# Minibinder variants against a bacterial PUA-like domain protein

The target is a bacterial rRNA small subunit methyltransferase F RNA-binding PUA-like domain-containing protein.

Target sequence: MNEIEIFLSSLEERFGIQRECFHKYHLFSRSNDIWCVTKEASDVEFKHVIRRGIRIARVFPHSVRPTTNAIQIFGHLVSKNSLELDEKATRLFLAGKTVDVKPLAGITDGFVVAFYKHYALGVGLLKGSKLKSQVPRSRRVLDSKEIVNHRIEN

Starting binder: SKRERAREMLRARVRRAAEVLKEQLSEDSLRSYLRKAARNAAKEYGLGDDEADREMEEVLREVLS

Backbone model:
């Protein structure tokens, strides 16, 4: 089975992001990672640059995990399995922490998209009332005291 | 009320999608997308399909005017 087709079907089934929103992109796969590039950026001149596309998802046998990049581009198109966080939970989520949540009916365990008001924050892994942040370490918000404390303790 | 808050959340989600897609899709394609999105969100908020459709049409009118 085509990995792109699995991705598109899983993304619509889990998150309600319909495949029509990808009409302006070329999608391609490398192993289980899905990449996209705008059709404009794929002209002949870009052939001399090693493929620069953006990784937007990883496909698993029974799930799809969007990347933070995908959420920044397409997150507002999510219509299933998203959670609204308050300000405190948002800070914890962006720091890569696990937060306590009370999901609405209809939201099921697995990958979900977290929102604060109008902002799509990223992907979390939901298990019951626990939301584990999937924000990568390179994208996490750290404060100065936390960084200083780590240096002092080491 | 609880139901009124659910409608507000539904409208916010539909508006976010509409603002992203309105420059990319024809009005008919946009309506089709938003109907599915509104009905998906309505299930999570405990609203019916008819309510979802009505709220979606109001949001679409606002976004396109």
């Amino acid at each position: 089975m085509n990995e792109i087709e699995i991705f598109l079907s899983s993304l619509e089934e889990r998150f309600g992001i319909q495949r029509e929103c990808f009409h302006k992109y070329h999608l391609f796969s490398r192993s289980n990672d899905i990449w996209c590039v705008t059709k404009e950026a794929s002209d002949v001149e870009f052939k001399h640059v090693i493929r620069r596309g953006i990784r937007i998802a990883r496909v698993f046998p029974h799930s799809v995990r969007p990347t933070t990049n995908a959420i920044q581009i397409f997150g507002h198109l999510v219509s299933k399995n998203s959670l609204e966080l308050d300000e405190k939970a948002t800070r914890l989520f962006l720091a890569g922490k696990t937060v306590d949540v009370k999901p609405l009916a209809g939201i099921t365990d697995g990958f979900v998209v977290a929102f604060y008001k109008h902002y799509a924050l990223g992907v979390g892994l939901l298990k019951g009332s626990k939301l584990k942040s999937q924000v990568p370490r390179s994208r996490r918000v750290l404060d100065s005291k936390e960084i200083v404390n780590h240096r002092i303790e080491n | 009320s609880k139901r009124e808050r659910a409608r507000e959340m539904l409208r916010a989600r539909v508006r976010r999608a509409a603002e992203v897609l309105k420059e990319q899709l024809s009005e008919d394609s946009l309506r089709s997308y938003l109907r599915k999105a509104a009905r998906n969100a309505a299930k999570e908020y405990g609203l019916g399909d008819d309510e979802a459709d009505r709220e979606m049409e109001e949001v679409l009118r606002e976004v396109l005017s």

All structures and effects on binding here are a model's predictions, not measurements.

## Leucine 21 to tyrosine

The starting binder is the first reference, the best design so far. Its Leu21, in helix 1, rests against target Leu77. If tyrosine takes its place, predicted binding drops sharply. The model cannot place the variant with confidence, so any explanation is tentative, but the larger, more polar ring may not fit this hydrophobic contact.

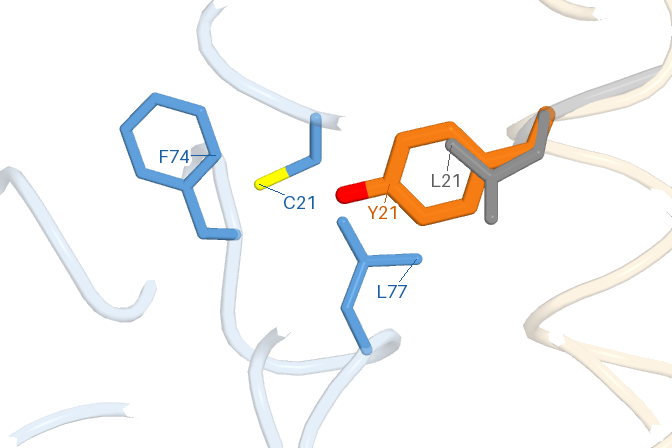
Leucine 21 to tyrosine, overlaid on the earlier pose near target Cys21, Phe74 and Leu77, with the old side chain gray, the new one orange and target residues blue. In every panel, a dashed line is a polar contact in that particular model; the discussion ignores those that don't recur across predictions.

## Leucine 25 to phenylalanine

Binder Leu25, in the loop between the helices, only grazes target Glu20. Relative to the reference, phenylalanine is predicted to favor complex formation, and this variant becomes the reference. The ring lies against Glu20, probably covering surface that leucine hardly reaches.

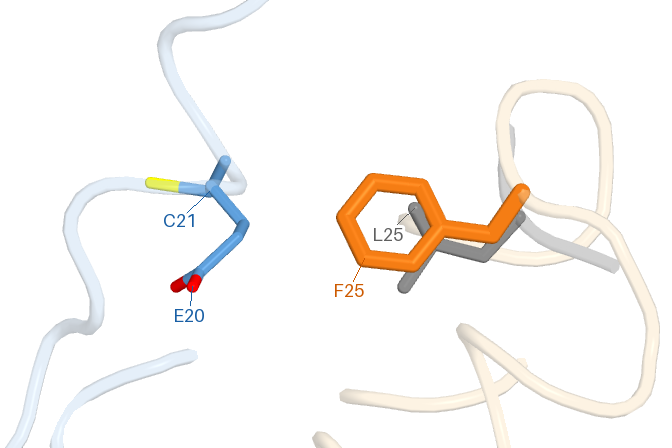
Leucine 25 to phenylalanine, with target Glu20 and Cys21.

## Alanine 41 to leucine

In helix 2, binder Ala41 shares a backbone hydrogen bond with target Ser79. Grafting leucine onto the reference greatly improves its predicted grip, and the replacement is kept. Leu41 packs against Ser79, plausibly filling space that alanine leaves empty. Neighbors adjust too: binder Tyr33 trades its hydrogen bonds with target Gln18 for bonds to the backbone of target Gly16 and Leu77.

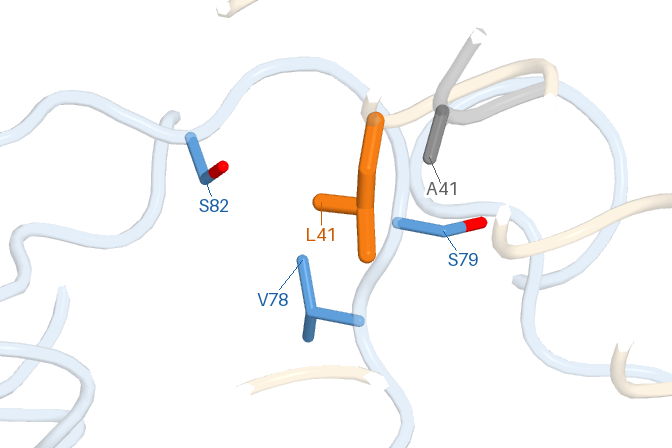
Alanine 41 to leucine, with target Val78, Ser79 and Ser82.

## Methionine 9 to glutamate

Binder Met9, in helix 1, lies against target Lys117 and His118. Glutamate here weakens predicted affinity and is dropped. Its carboxylate sits near target Glu84, so repulsion and lost packing probably outweigh any attraction to the lysine.

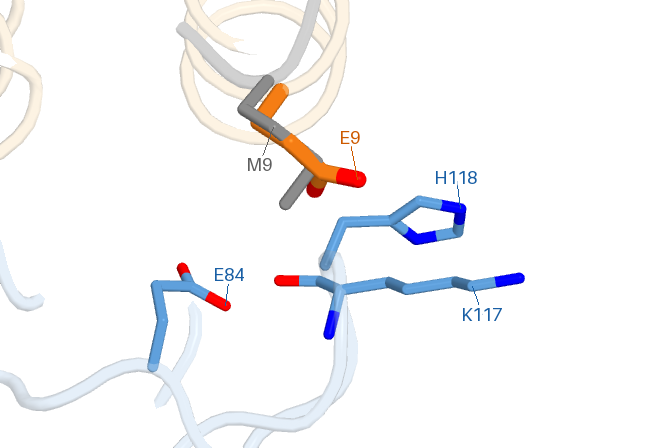
Methionine 9 to glutamate, with target Glu84, Lys117 and His118.

## Phenylalanine 25 to tryptophan

The reference's Phe25 now contacts target Glu20 and Cys21. What tryptophan does is reduce predicted binding, so phenylalanine stays. The indole touches the same residues, while binder Val20 moves from target Leu77 to His76. The extra bulk may nudge helix 1 without adding useful contact.

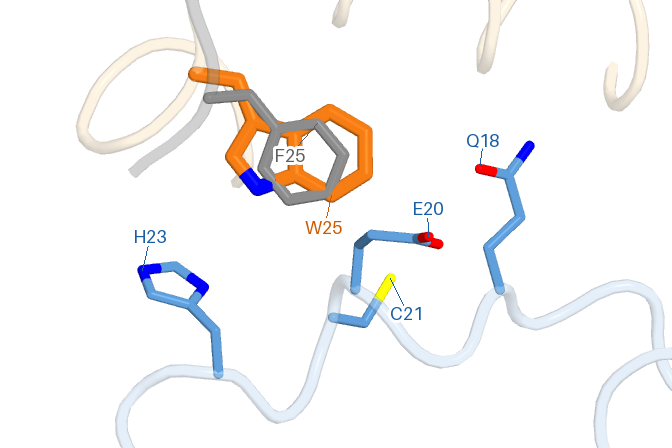
Phenylalanine 25 to tryptophan, with target Gln18, Glu20, Cys21 and His23.

## Phenylalanine 25 to leucine

This replacement removes the binder's ring from target Glu20 and Cys21. If leucine is restored, predicted binding stays about flat, and the reference is unchanged. Leu25 only brushes target Glu20 and His23, but binder Tyr33 regains its hydrogen bonds with target Gln18, which may compensate. Phenylalanine's earlier advantage seems to fade once Leu41 is present.

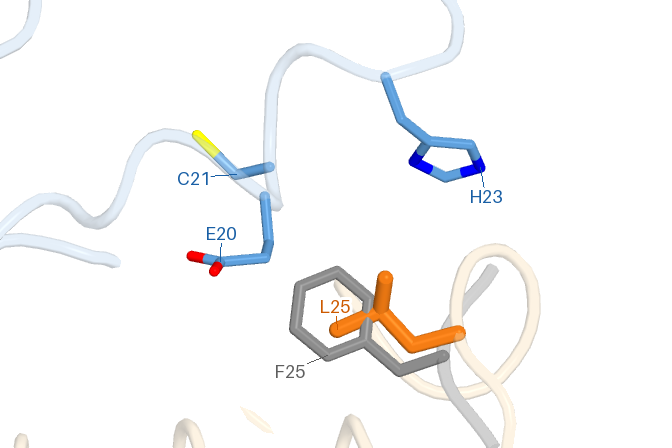
Phenylalanine 25 to leucine, with target Glu20, Cys21 and His23.

## Arginine 16 to glutamate

Binder Arg16, in helix 1, packs against target His76 and Tyr119 and hydrogen-bonds to the latter. Relative to the reference, glutamate is predicted to strongly disfavor complex formation and is discarded. It scarcely reaches target His76 and His118, and binder Arg13 loses its hydrogen bond to target Ser82. A shorter, oppositely charged side chain apparently unsettles this stretch of the interface.

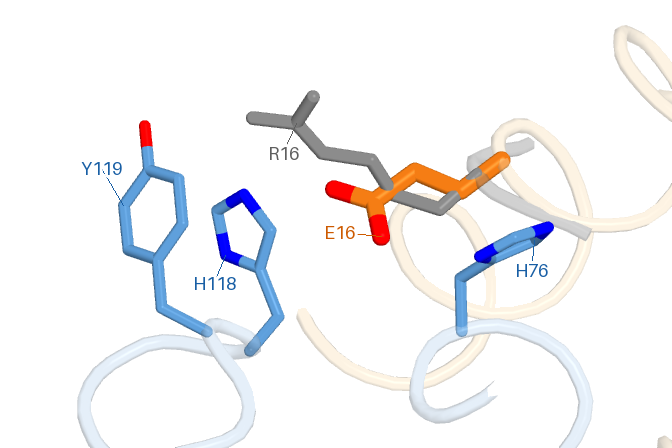
Arginine 16 to glutamate, with target His76, His118 and Tyr119.

## Tyrosine 33 to methionine, glutamate 44 to arginine, tyrosine 45 to phenylalanine

All three lie in the binder's helix 2. Tyr33 bonds to the backbone of target Gly16 and Leu77, Glu44 to target Asn81 and Ser82, and Tyr45 to target Glu84. Grafting the set onto the reference loosens its predicted grip, and none is kept. Met33 packs on target Cys21 and Leu77 without hydrogen bonds, Arg44 keeps only the Ser82 bonds, and Phe45 has no lasting contact. Losing both tyrosine hydroxyls may matter, but the effects cannot be separated.

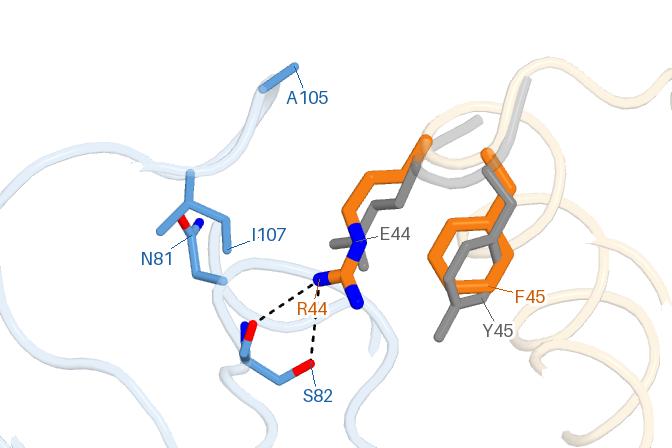
Glutamate 44 to arginine and tyrosine 45 to phenylalanine, with the old binder overlaid on the new pose near target Asn81, Ser82, Ala105 and Ile107.

## Alanine 17 to methionine

Binder Ala17, in helix 1, lightly touches target His76 and Leu77. Methionine leaves predicted affinity roughly as is, and the reference stands. Met17 packs against target Leu77 and Ser79, but binder Val20 gives up Leu77 for His76, so contact seems to be redistributed with little net gain.

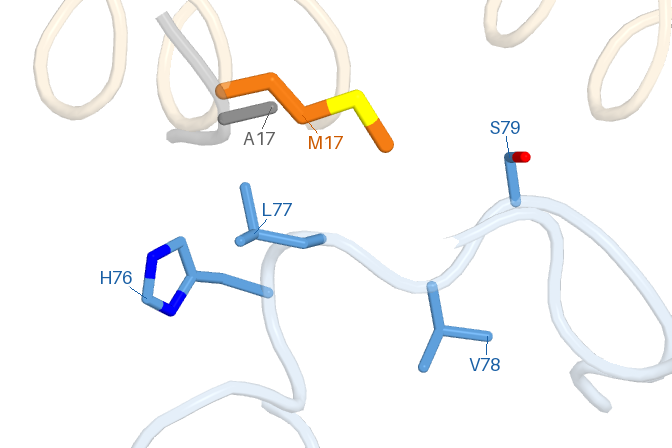
Alanine 17 to methionine, with target His76, Leu77, Val78 and Ser79.

## Arginine 13 to valine

From helix 1, binder Arg13 hydrogen-bonds to target Ser82 and the Val78 backbone, forms a salt bridge with Glu84, and lies against Phe115 and His118. Valine cuts predicted binding severely and is not kept. It only skims target His76 and Val78, and the binder shifts position. Short and nonpolar, it cannot supply the network that likely anchors this helix.

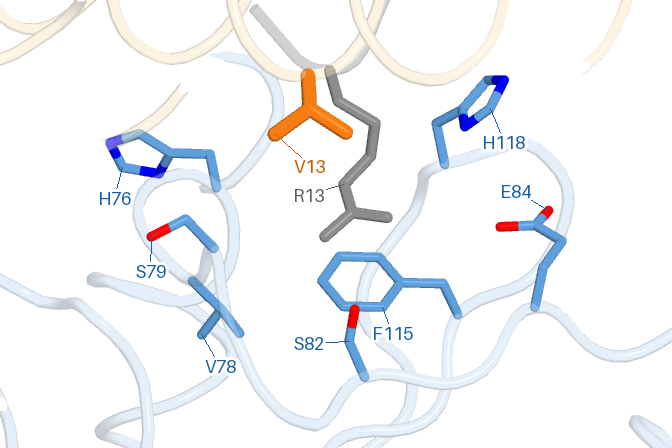
Arginine 13 to valine, with target His76, Val78, Ser79, Ser82, Glu84, Phe115 and His118.

## Alanine 12 to glycine, alanine 37 to phenylalanine, glutamate 44 to aspartate

In the binder, Ala12 of helix 1 rests on target His118. In helix 2, Ala37 grazes target Ser79, while Glu44 contacts target Lys80, Asn81, Ser82 and Ile107. If all three replacements are applied, predicted binding goes up, and this variant becomes the reference. Phe37 packs against target Leu77 and Ser79, whereas Gly12 and Asp44 hardly touch the target. Binder Tyr33 switches its hydrogen bonds back to target Gln18. The new ring is a tempting explanation, but this variant isolates no single replacement.

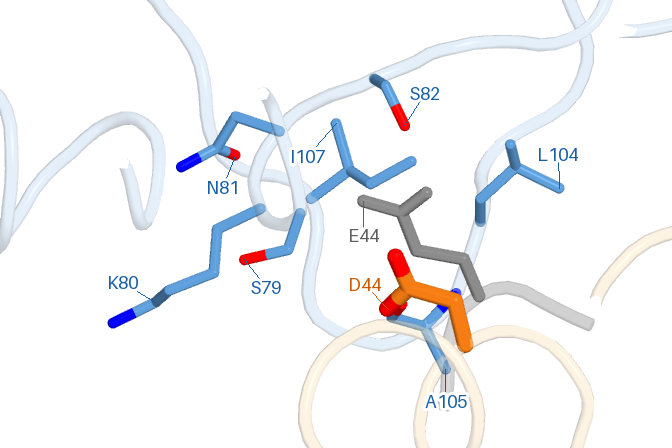
Glutamate 44 to aspartate, with target Ser79, Lys80, Asn81, Ser82, Leu104, Ala105 and Ile107.

## Phenylalanine 37 to alanine

This reversal takes the binder's ring off target Leu77 and Ser79. Relative to the reference, alanine is predicted to leave complex formation about the same, and Phe37 remains. Ala37 makes little contact, while binder Tyr33 again bonds to target Gly16 and Leu77. The previous gain therefore seems not to need the ring. It may come from Gly12, Asp44 or both, though their contacts do not explain it.

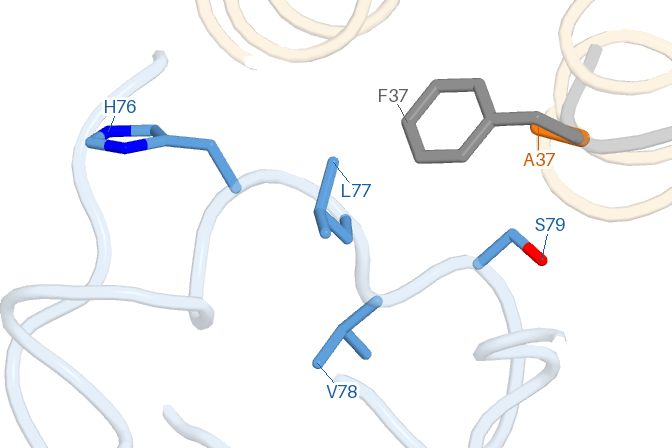
Phenylalanine 37 to alanine, with target His76, Leu77, Val78 and Ser79.

## Tyrosine 33 to glycine

Binder Tyr33 hydrogen-bonds with target Gln18 and packs against Gln18 and Cys21. Grafting glycine onto the reference loosens its predicted grip, so tyrosine stays. Only the bond from the binder's backbone survives. Lost packing is a likely cause, and glycine may also destabilize the helix.

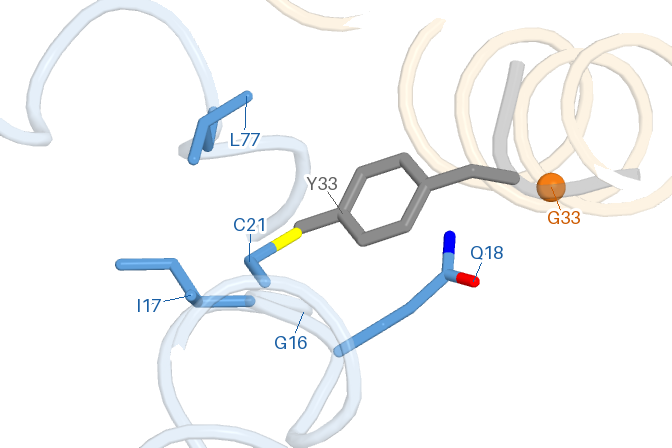
Tyrosine 33 to glycine, with target Gly16, Ile17, Gln18, Cys21 and Leu77.

## Arginine 13 to glutamine

In this reference, binder Arg13 bonds to target Val78 and Ser82 and lies against Phe115 and His118. Glutamine greatly weakens predicted affinity and is dropped. It makes only faint contact with Val78 and Ser82. Taken with the valine result, this suggests that polarity alone is insufficient and the site needs arginine's reach and charged hydrogen-bonding tip.

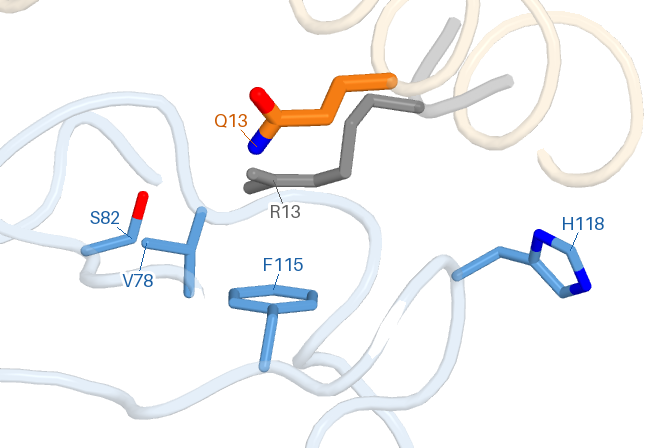
Arginine 13 to glutamine, with target Val78, Ser82, Phe115 and His118.

## Leucine 41 to alanine

Binder Leu41 sits against target Ser79. What returning to alanine does is reduce predicted binding, so leucine is retained. Ala41 hardly reaches Ser79, and binder Met9 and Arg13 lose packing on target Glu84 and His118, respectively. Both directions of this swap suggest that leucine's bulk helps seat the binder.

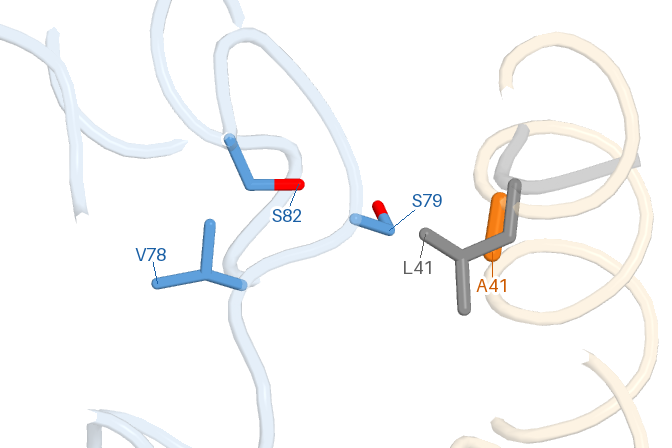
Leucine 41 to alanine, with target Val78, Ser79 and Ser82.

## Alanine 17 to leucine, tyrosine 33 to phenylalanine, phenylalanine 37 to valine

Binder Ala17 brushes target His76 and Leu77, Tyr33 holds target Gln18 and Cys21, and Phe37 covers target Leu77 and Ser79. If these replacements are combined, predicted binding falls steeply, and the reference stands. Leu17 packs on His76 and Leu77, Phe33 loses a hydrogen bond to Gln18, and Val37 contacts only Ser79. Binder Val20 and Leu21 both leave target Leu77. Disruption of that hydrophobic cluster may contribute, but no one replacement can be blamed.

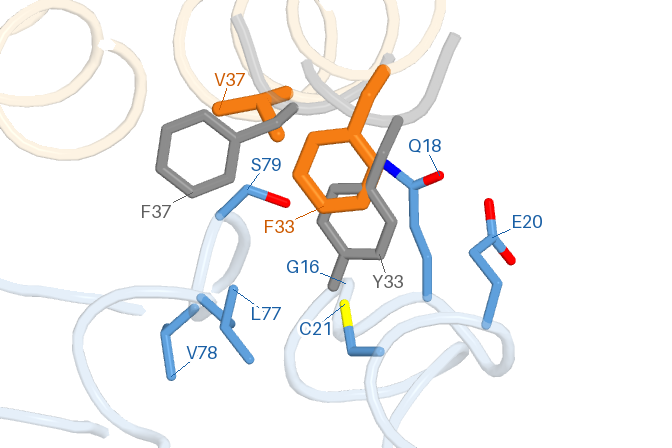
Tyrosine 33 to phenylalanine and phenylalanine 37 to valine, with target Gly16, Gln18, Glu20, Cys21, Leu77, Val78 and Ser79.

## Glutamate 8 to aspartate, arginine 16 to tyrosine, glutamate 23 to aspartate

In the binder's helix 1, Glu8 grazes target His118, Arg16 rests on target His76 near the similarly charged target Arg151, and Glu23 has no persistent contact. Relative to the reference, the set is predicted to disfavor complex formation and is not kept. Tyr16 packs against His76 and His118, while neither aspartate gains contact. These contacts do not explain the decline, although aspartate generally suits helices less well than glutamate.

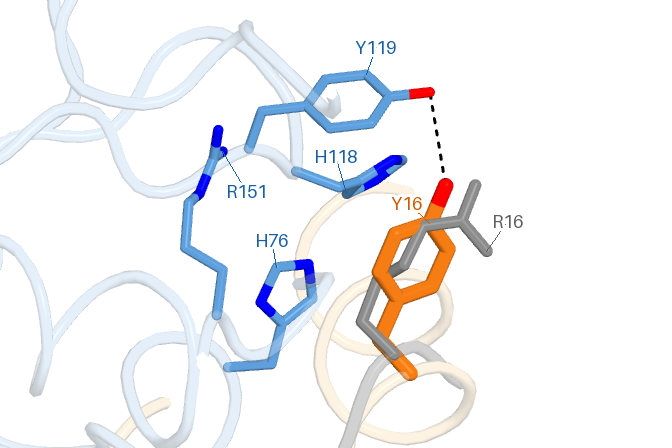
Arginine 16 to tyrosine, with target His76, His118, Tyr119 and Arg151.

## The overall best design

The best design carries five replacements: alanine 12 to glycine, leucine 25 to phenylalanine, alanine 37 to phenylalanine, alanine 41 to leucine and glutamate 44 to aspartate. It is predicted to bind far better than the starting binder, with a confidently modelled interface.

Final binder: SKRERAREMLRGRVRRAAEVLKEQFSEDSLRSYLRKFARNLAKDYGLGDDEADREMEEVLREVLS

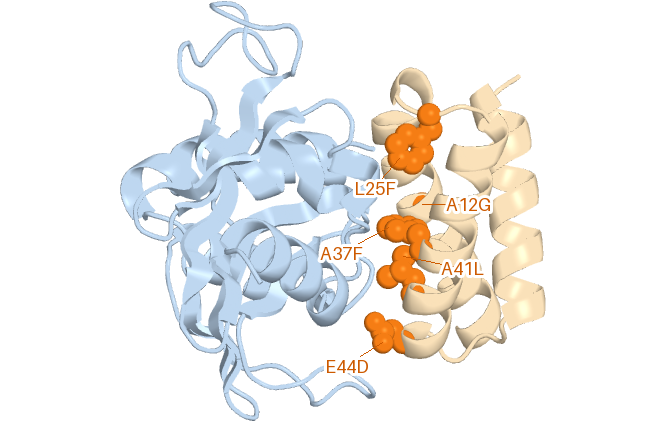
The whole final complex, with the target pale blue, the binder pale orange and side chains that differ from the start as orange spheres.

## What the target wants from a binder

The predictions favor arginine at binder position 13, reaching target Val78, Ser82, Phe115 and His118, and leucine at 41 against target Ser79. They also favor binder Val20 and Leu21 staying on target Leu77, tyrosine at 33 beside target Gln18 and Cys21, and arginine at 16 on target His76. Methionine suits position 9, near target Glu84. Phenylalanines at 25 and 37 add contact, but each can be reverted with little predicted change.

The predictions argue against valine or glutamine at 13, glutamate at 9 or 16, tyrosine at 21, tryptophan at 25, glycine at 33 and alanine at 41. Extra packing does not reliably raise predicted affinity, particularly when it displaces existing contacts with target Leu77.